A nanobody against a DUF4174 domain-containing protein

The target is a DUF4174 domain-containing protein from Paracoccaceae.

Target sequence: MVVFGDSPEDPNFLRQMELLARDLPALELRDVVLVTDTDPEARGEWRTRLRPRGFSLVLMDKDLRPVIRKPLPWEVREIVAAIDKFPLRRQEILERNPAGR

Starting nanobody, numbered sequentially along the chain: EVQLVESGGGVVQPGGSLRLSCAASGFTGTPDGMYWYRQAAGIERELIASITLRGYTRYVDSVKGRFTISRDNSENTMYLQMNSLRAEDTGLYYCAALIAIGATSSSRIYALYWGQGTLVTVSS

Computed backbone of the complex, before any changes:
Amino acid sequence: MVVFGDSPEDPNFLRQMELLARDLPALELRDVVLVTDTDPEARGEWRTRLRPRGFSLVLMDKDLRPVIRKPLPWEVREIVAAIDKFPLRRQEILERNPAGR
Amino acid sequence: EVQLVESGGGVVQPGGSLRLSCAASGFTGTPDGMYWYRQAAGIERELIASITLRGYTRYVDSVKGRFTISRDNSENTMYLQMNSLRAEDTGLYYCAALIAIGATSSSRIYALYWGQGTLVTVSS
Repeated sequence: MVVFGDSPEDPNFLRQMELLARDLPALELRDVVLVTDTDPEARGEWRTRLRPRGFSLVLMDKDLRPVIRKPLPWEVREIVAAIDKFPLRRQEILERNPAGR
Repeated sequence: EVQLVESGGGVVQPGGSLRLSCAASGFTGTPDGMYWYRQAAGIERELIASITLRGYTRYVDSVKGRFTISRDNSENTMYLQMNSLRAEDTGLYYCAALIAIGATSSSRIYALYWGQGTLVTVSS
């Protein structure tokens, strides 16, 4: 997961970080890796690859392919619901819960 | 190796106060976000307070006005001052930190680390 902001004080960036903090265990259970980039002028690798405009939340599958881009902050329950539908994540769920739940 | 060590838990009467500490070590730099979670019996861990590197604080409504989170970045230590404690505050208090495990010139990669927890019991 990559969270882009225009600065460390970007209101959407701060809001997204606050929402993530409400349920960090749910993200950890899904092996979510958090990456942030709040300095567009540094032209970092993720910013160059993903080319965000302003605030952007980008969710990627474990093969590092971007699957979802959102221009506004998401709650953890929305993020995990989307991640649970990713192809590689669905296989992981089946391995941990053979009953398919 | 990264370690988070909580201290300051104990048994207090309702209306009493405790100060929790969380010392973070085993990494270079300063954690970006530090958090207090608590877990009561039969309930999932819940966030109760957070503080950013720049000092922005957030609290859940049930503790707002009674708990104060702070941090000392020179010692990588976070504190939770708990006042006016109630029986509902009883639980295992965990500290958590988002610690950078890699960085480029503009990107930071974080891992979440947890302490072992410190028990707070509020009873008469």

Every structure and outcome here is a prediction, with no binding measurement behind it.

If only substitutions that improve binding are worth keeping, does R108A qualify? It does; predicted binding goes up. Arginine and alanine at this CDR3 position make the same backbone hydrogen bond to target Thr36. The pose shifts, however: binder Tyr35 and Thr52 gain hydrogen bonds to target Ala21 and Glu18, respectively, while binder Tyr37 loses its bonds to the target backbone. The benefit may come from this rearrangement. The variant becomes the parent sequence, on which further substitutions are made.

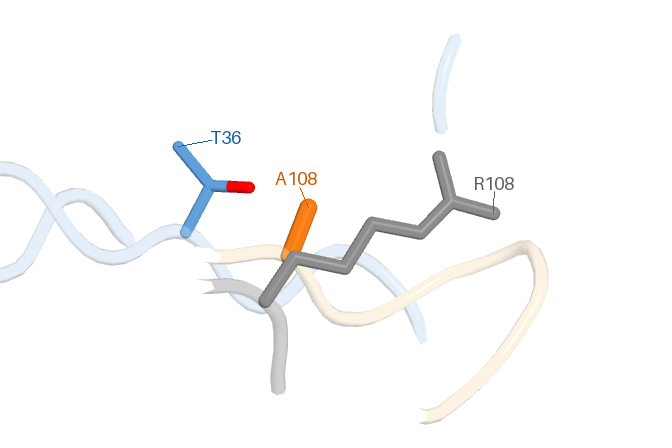
R108A beside target Thr36, with the old side chain gray, the new one orange and the target blue. Throughout, dashed lines are the polar contacts of just the one model drawn; the text counts only contacts that most of the models share.

Suppose Y56R is introduced. What happens to binding? It probably weakens greatly. Tyr56 in CDR2 rests against target Arg22, so an arginine here might bring like charges together. The variant has no reliable pose in which to check that idea.

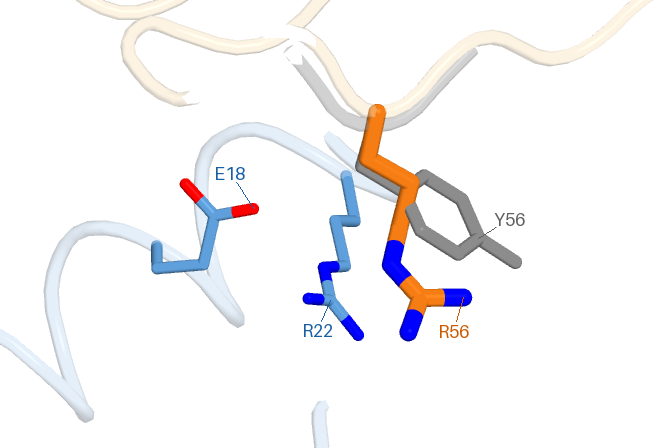
Y56R laid onto the parent's pose, with target Glu18 and Arg22.

Is the nanobody a worse binder after Y35F+L112F? Yes, it is predicted to be far worse. In the parent, binder Tyr35 and Leu112 both touch target Leu24, and Tyr35 hydrogen-bonds to the backbone of target Ala21. The variant cannot be placed with confidence. Either the missing hydroxyl at 35 or the added bulk at 112 could be responsible.

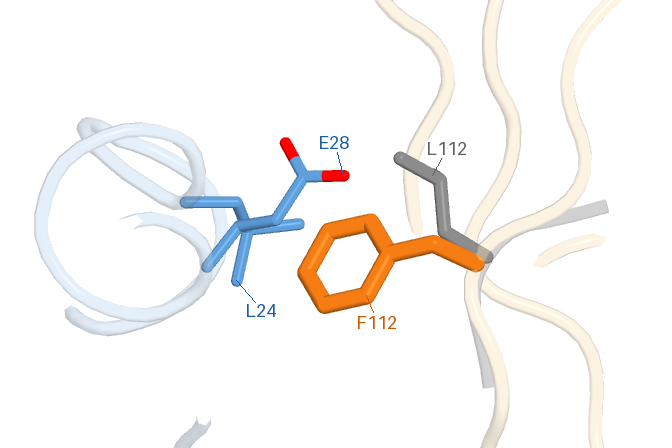
L112F with target Leu24 and Glu28.

Is binding better after I109E+Y110L, or not? Better, the prediction says. This part of CDR3 runs along a target strand. Binder Ile109 only grazes target Leu34 and Val35, whereas Glu109 lies against target Val33 and Val35, presumably through its methylene groups. Binder Leu110 keeps the backbone bond and packing with target Leu34, but gives up the tyrosine's contacts with target Met17 and Thr36. The pose shifts again, reversing the earlier exchange of hydrogen bonds. Neither substitution can be credited alone, and both enter the parent sequence.

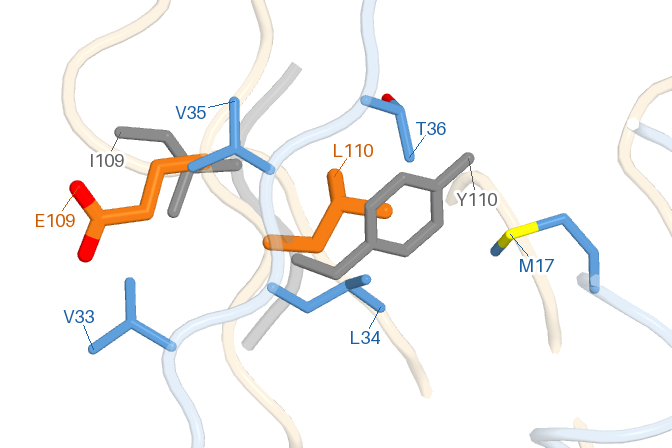
I109E+Y110L with target Met17 and the strand from Val33 to Thr36.

Would A108R, restoring the arginine, help or hurt? It is predicted to hurt badly. Binder Ala108 holds target Thr36 through its backbone, and with arginine no dependable pose emerges. The long, charged side chain may be hard to accommodate in this parent, though the contacts do not show why.

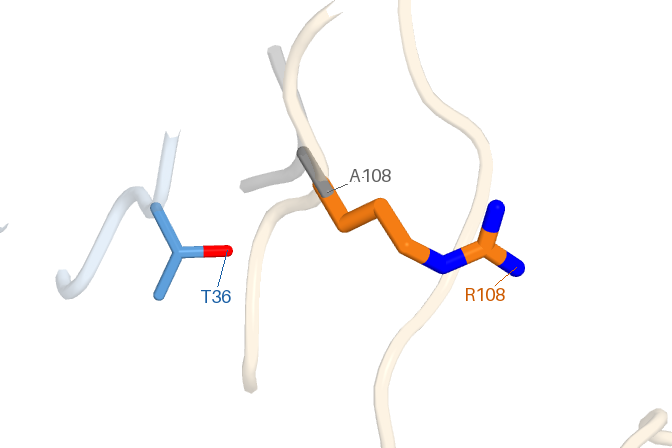
A108R beside target Thr36.

How would L98Y+S106R change the interaction? It would weaken it sharply, by prediction. In CDR3, Tyr98 keeps the leucine's contact with target Leu34 and adds target Leu24. Binder Ser106 touches target Ala42, while Arg106 instead reaches target Pro8 and Asp39 and hydrogen-bonds to target Thr38. Meanwhile, binder Ser107 loses its hydrogen bond to target Asp37. Added contacts, it seems, need not repay the disturbance of a loop.

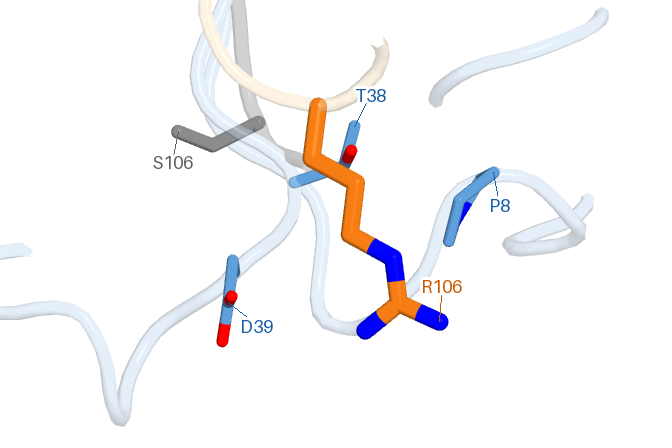
S106R with target Pro8, Thr38 and Asp39, the parent laid onto the new pose.

Does L98I+S107G qualify as an improvement? It does not; predicted binding falls steeply, and the pose becomes uncertain. In the parent, binder Leu98 sits against target Leu34, and binder Ser107 bonds to target Asp37. Isoleucine branches closer to the backbone, while glycine removes a hydroxyl and adds flexibility, so either could unsettle CDR3.

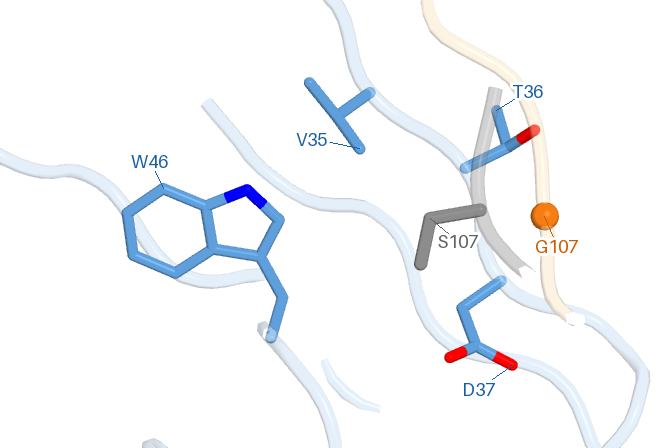
S107G with target Val35, Thr36, Asp37 and Trp46.

Suppose the binder carries L110Y+L112F. What happens then? Binding is expected to weaken greatly. Binder Tyr110 regains target Met17 and Thr36 while still holding Leu34. Binder Phe112 keeps target Leu24 but lacks the leucine's contact with target Glu28. Hydrogen bonds also vanish between binder Tyr37 and target Leu24, and between binder Ser107 and target Asp37. The larger rings may fit poorly, but their effects cannot be separated.

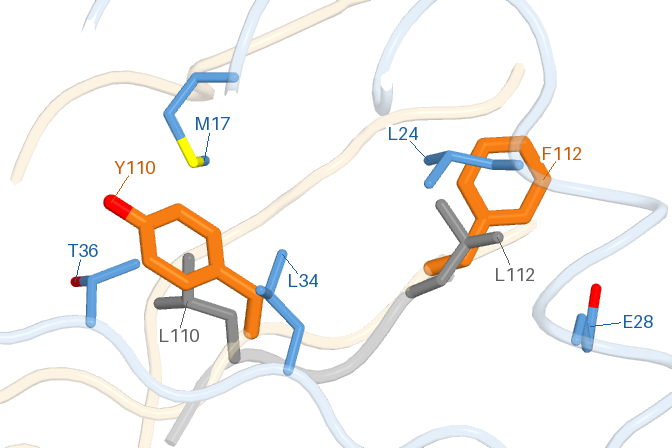
L110Y+L112F with target Met17, Leu24, Glu28, Leu34 and Thr36.

Is the binder worse than its parent after R54Y+S105L? Yes, far worse in the prediction. Arg54 in CDR2 forms a salt bridge with target Glu9, which neutral Tyr54 trades for contact with target Pro8. Binder Ser105 has no lasting contact, and Leu105 merely brushes target Ala42. The lost charge pair is a plausible cause, although binder Ser107 also lets go of target Asp37.

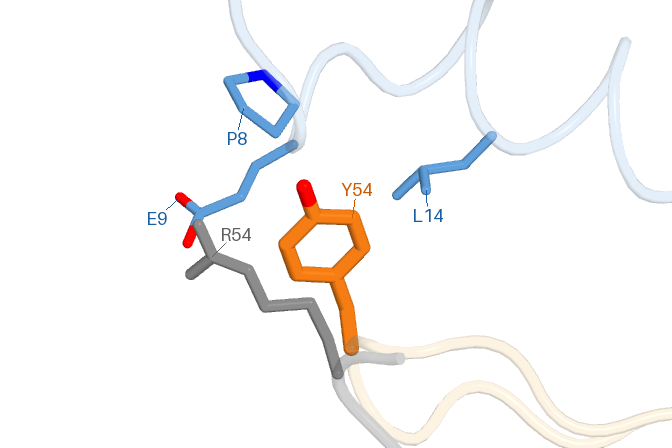
R54Y with target Pro8, Glu9 and Leu14.

Is binding better after S106M, or not? It is not; it is predicted to be worse. Binder Ser106 sits against target Ala42, whereas methionine only skims that residue and target Asp37, Gly44 and Glu45. The pose shifts, with binder Tyr37 losing hydrogen bonds as binder Tyr35 and Thr52 gain them. The longer side chain apparently finds no pocket.

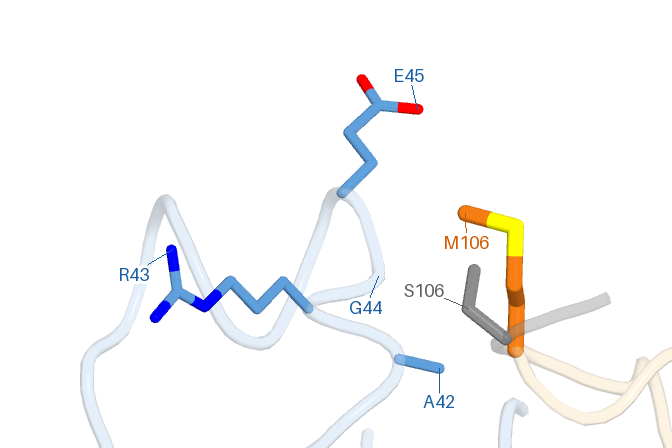
S106M with target Ala42, Arg43, Gly44 and Glu45.

Would D32L+Y35I help or hurt? It is expected to hurt severely, and no trustworthy pose results. In the parent's CDR1, Asp32 hardly reaches target Thr36, while Tyr35 lies against target Ala21 and Leu24. Losing the ring looks the likelier cause, but this pair cannot establish that.

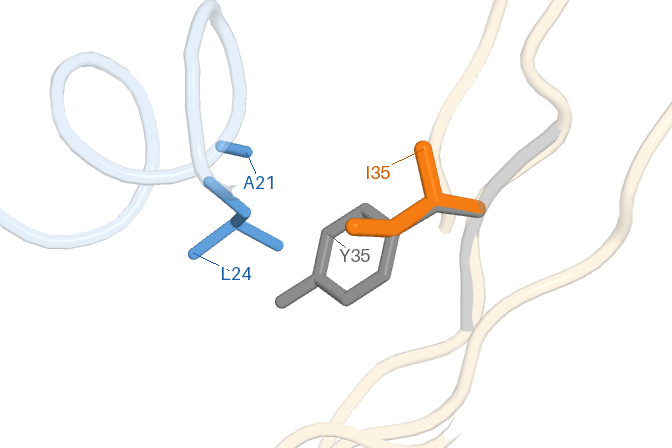
Y35I laid onto the parent's pose, with target Ala21 and Leu24.

How would Y35A alone change the interaction? It would greatly weaken predicted binding, again leaving the pose unresolved. This isolates binder Tyr35, and suggests that a methyl group cannot cover target Ala21 and Leu24 as the tyrosine does.

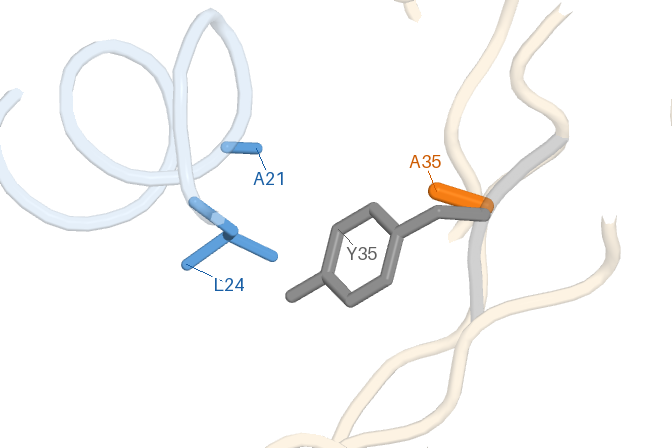
Y35A laid onto the parent's pose, with target Ala21 and Leu24.

Does E109W earn a place in the parent sequence? It does not; predicted binding goes down. Tryptophan touches the same target residues as glutamate, Val33 and Val35, so the contacts leave the decline unexplained. A large hydrophobic ring is not automatically an advantage beside valines.

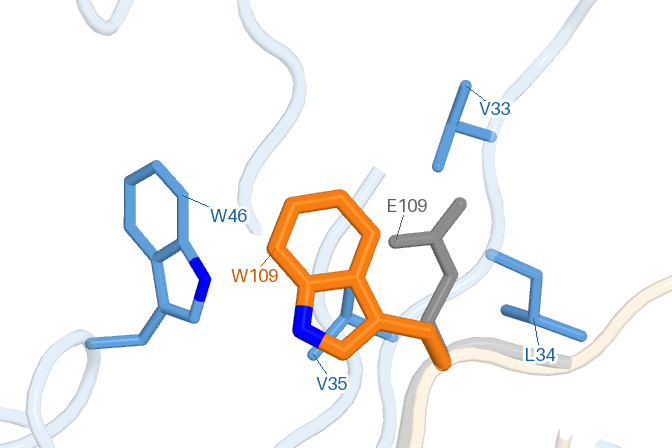
E109W with target Val33, Leu34, Val35 and Trp46.

Suppose G33F+A108R is introduced. What happens to binding? It is predicted to improve. Gly33 in CDR1 makes no stable contact, but Phe33 settles against Phe13 and Met17 on a target helix, natural partners for an aromatic ring. Binder position 108 keeps its backbone bond to target Thr36. Elsewhere, binder Ser107 gains packing and a hydrogen bond with target Trp46, and binder Tyr56 meets target Glu9, while binder Tyr37 loses its bond to target Leu24 and its contact with target Pro25.

A108R alone fares far worse on this same parent, so Phe33 accounts for the turnaround, probably by covering the hydrophobic patch. Whether arginine beats alanine alongside it is untested. Both substitutions pass into the parent sequence.

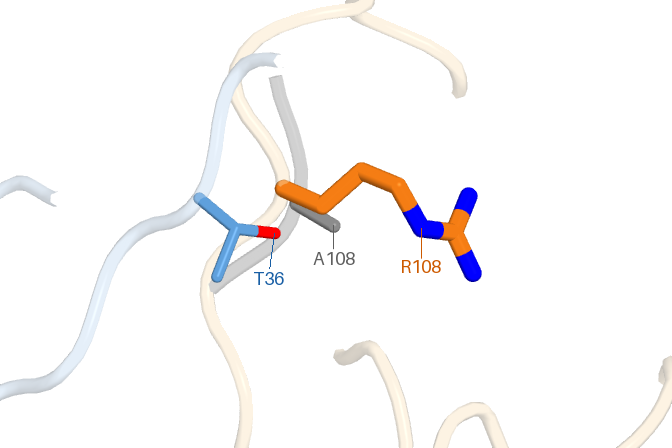
A108R, one substitution of the pair, beside target Thr36.

Is the binder worse after R58N? No, it is predicted to bind about the same. Arg58 in CDR2 both touches target Glu18 and forms a salt bridge with it. Asparagine keeps only the packing, suggesting that this charge pair adds little. The parent retains arginine.

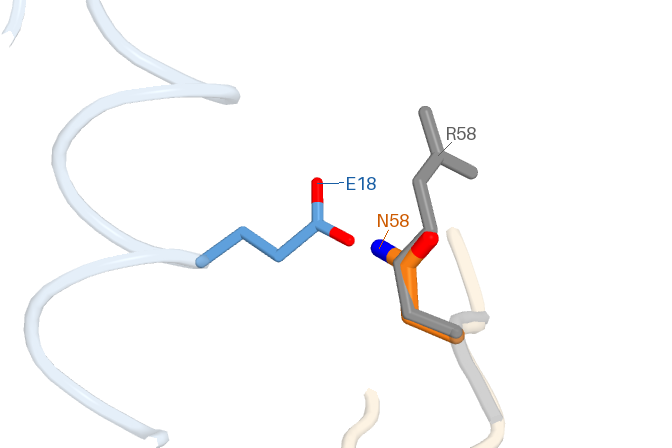
R58N with target Glu18.

Is binding better after A111K, or not? Not better; the prediction is essentially unchanged. Neither side chain at this CDR3 position engages the target steadily, which probably explains the tolerance. Alanine stays.

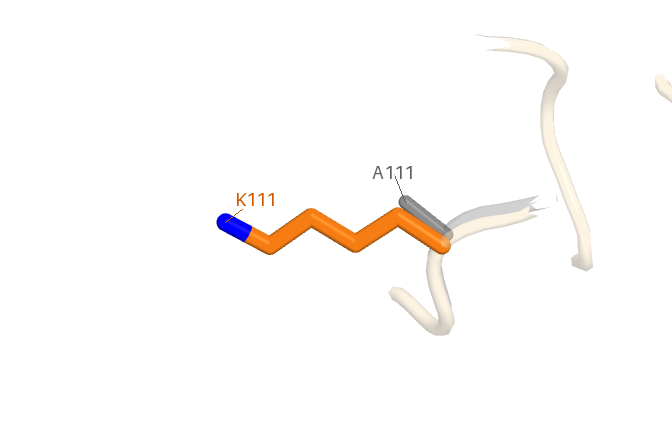
A111K, with no target residue near enough to draw.

Would Y56A help or hurt? Neither, really, by prediction. Binder Tyr56 now rests on target Glu9, and alanine gives up that contact at little cost. The earlier Y56R result therefore may reflect the arginine more than the missing ring, although the parent differs. Tyrosine stays.

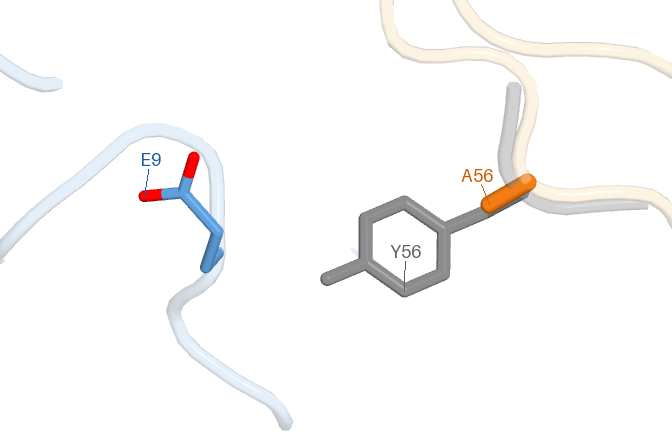
Y56A with target Glu9.

The best design overall is the one produced by G33F+A108R. With position 108 back to arginine, it differs from the start by G33F+I109E+Y110L. It is predicted to bind far better than the start, and its interface is modelled with confidence.

Final sequence: EVQLVESGGGVVQPGGSLRLSCAASGFTGTPDFMYWYRQAAGIERELIASITLRGYTRYVDSVKGRFTISRDNSENTMYLQMNSLRAEDTGLYYCAALIAIGATSSSRELALYWGQGTLVTVSS

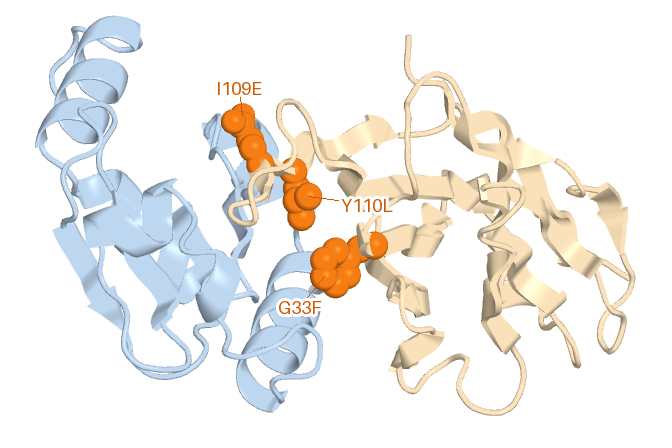
The final complex, with the target pale blue, the binder pale orange and the side chains that differ from the start as orange spheres.

What, then, does this target want from a binder? The predictions favor a CDR3 that pairs with the target strand, the backbone of binder positions 108 and 110 bonding to target Thr36 and Leu34. Binder Glu109 and Leu110 do well together, and the leucines at 98 and 112 supply packing against target Leu34 and Leu24. On the target's helical surface, the predictions favor aromatic rings from CDR1: Phe33 against target Phe13 and Met17, and Tyr35 against target Ala21 and Leu24. Framework Tyr37, Leu47 and Trp114 also make contacts, but are never varied.

The predictions also favor a small serine at binder position 106. Binder Ser107 bonded to target Asp37 and binder Arg54 paired with target Glu9 look worth keeping, although that evidence comes from paired substitutions. Binder positions 56, 58 and 111 tolerate alanine, asparagine and lysine, respectively. The changes to avoid are removing Tyr35, enlarging 106, placing tryptophan at 109 or arginine at 56, and using arginine at 108 without Phe33. Phenylalanine at 112 is also suspect, though it is never tried alone.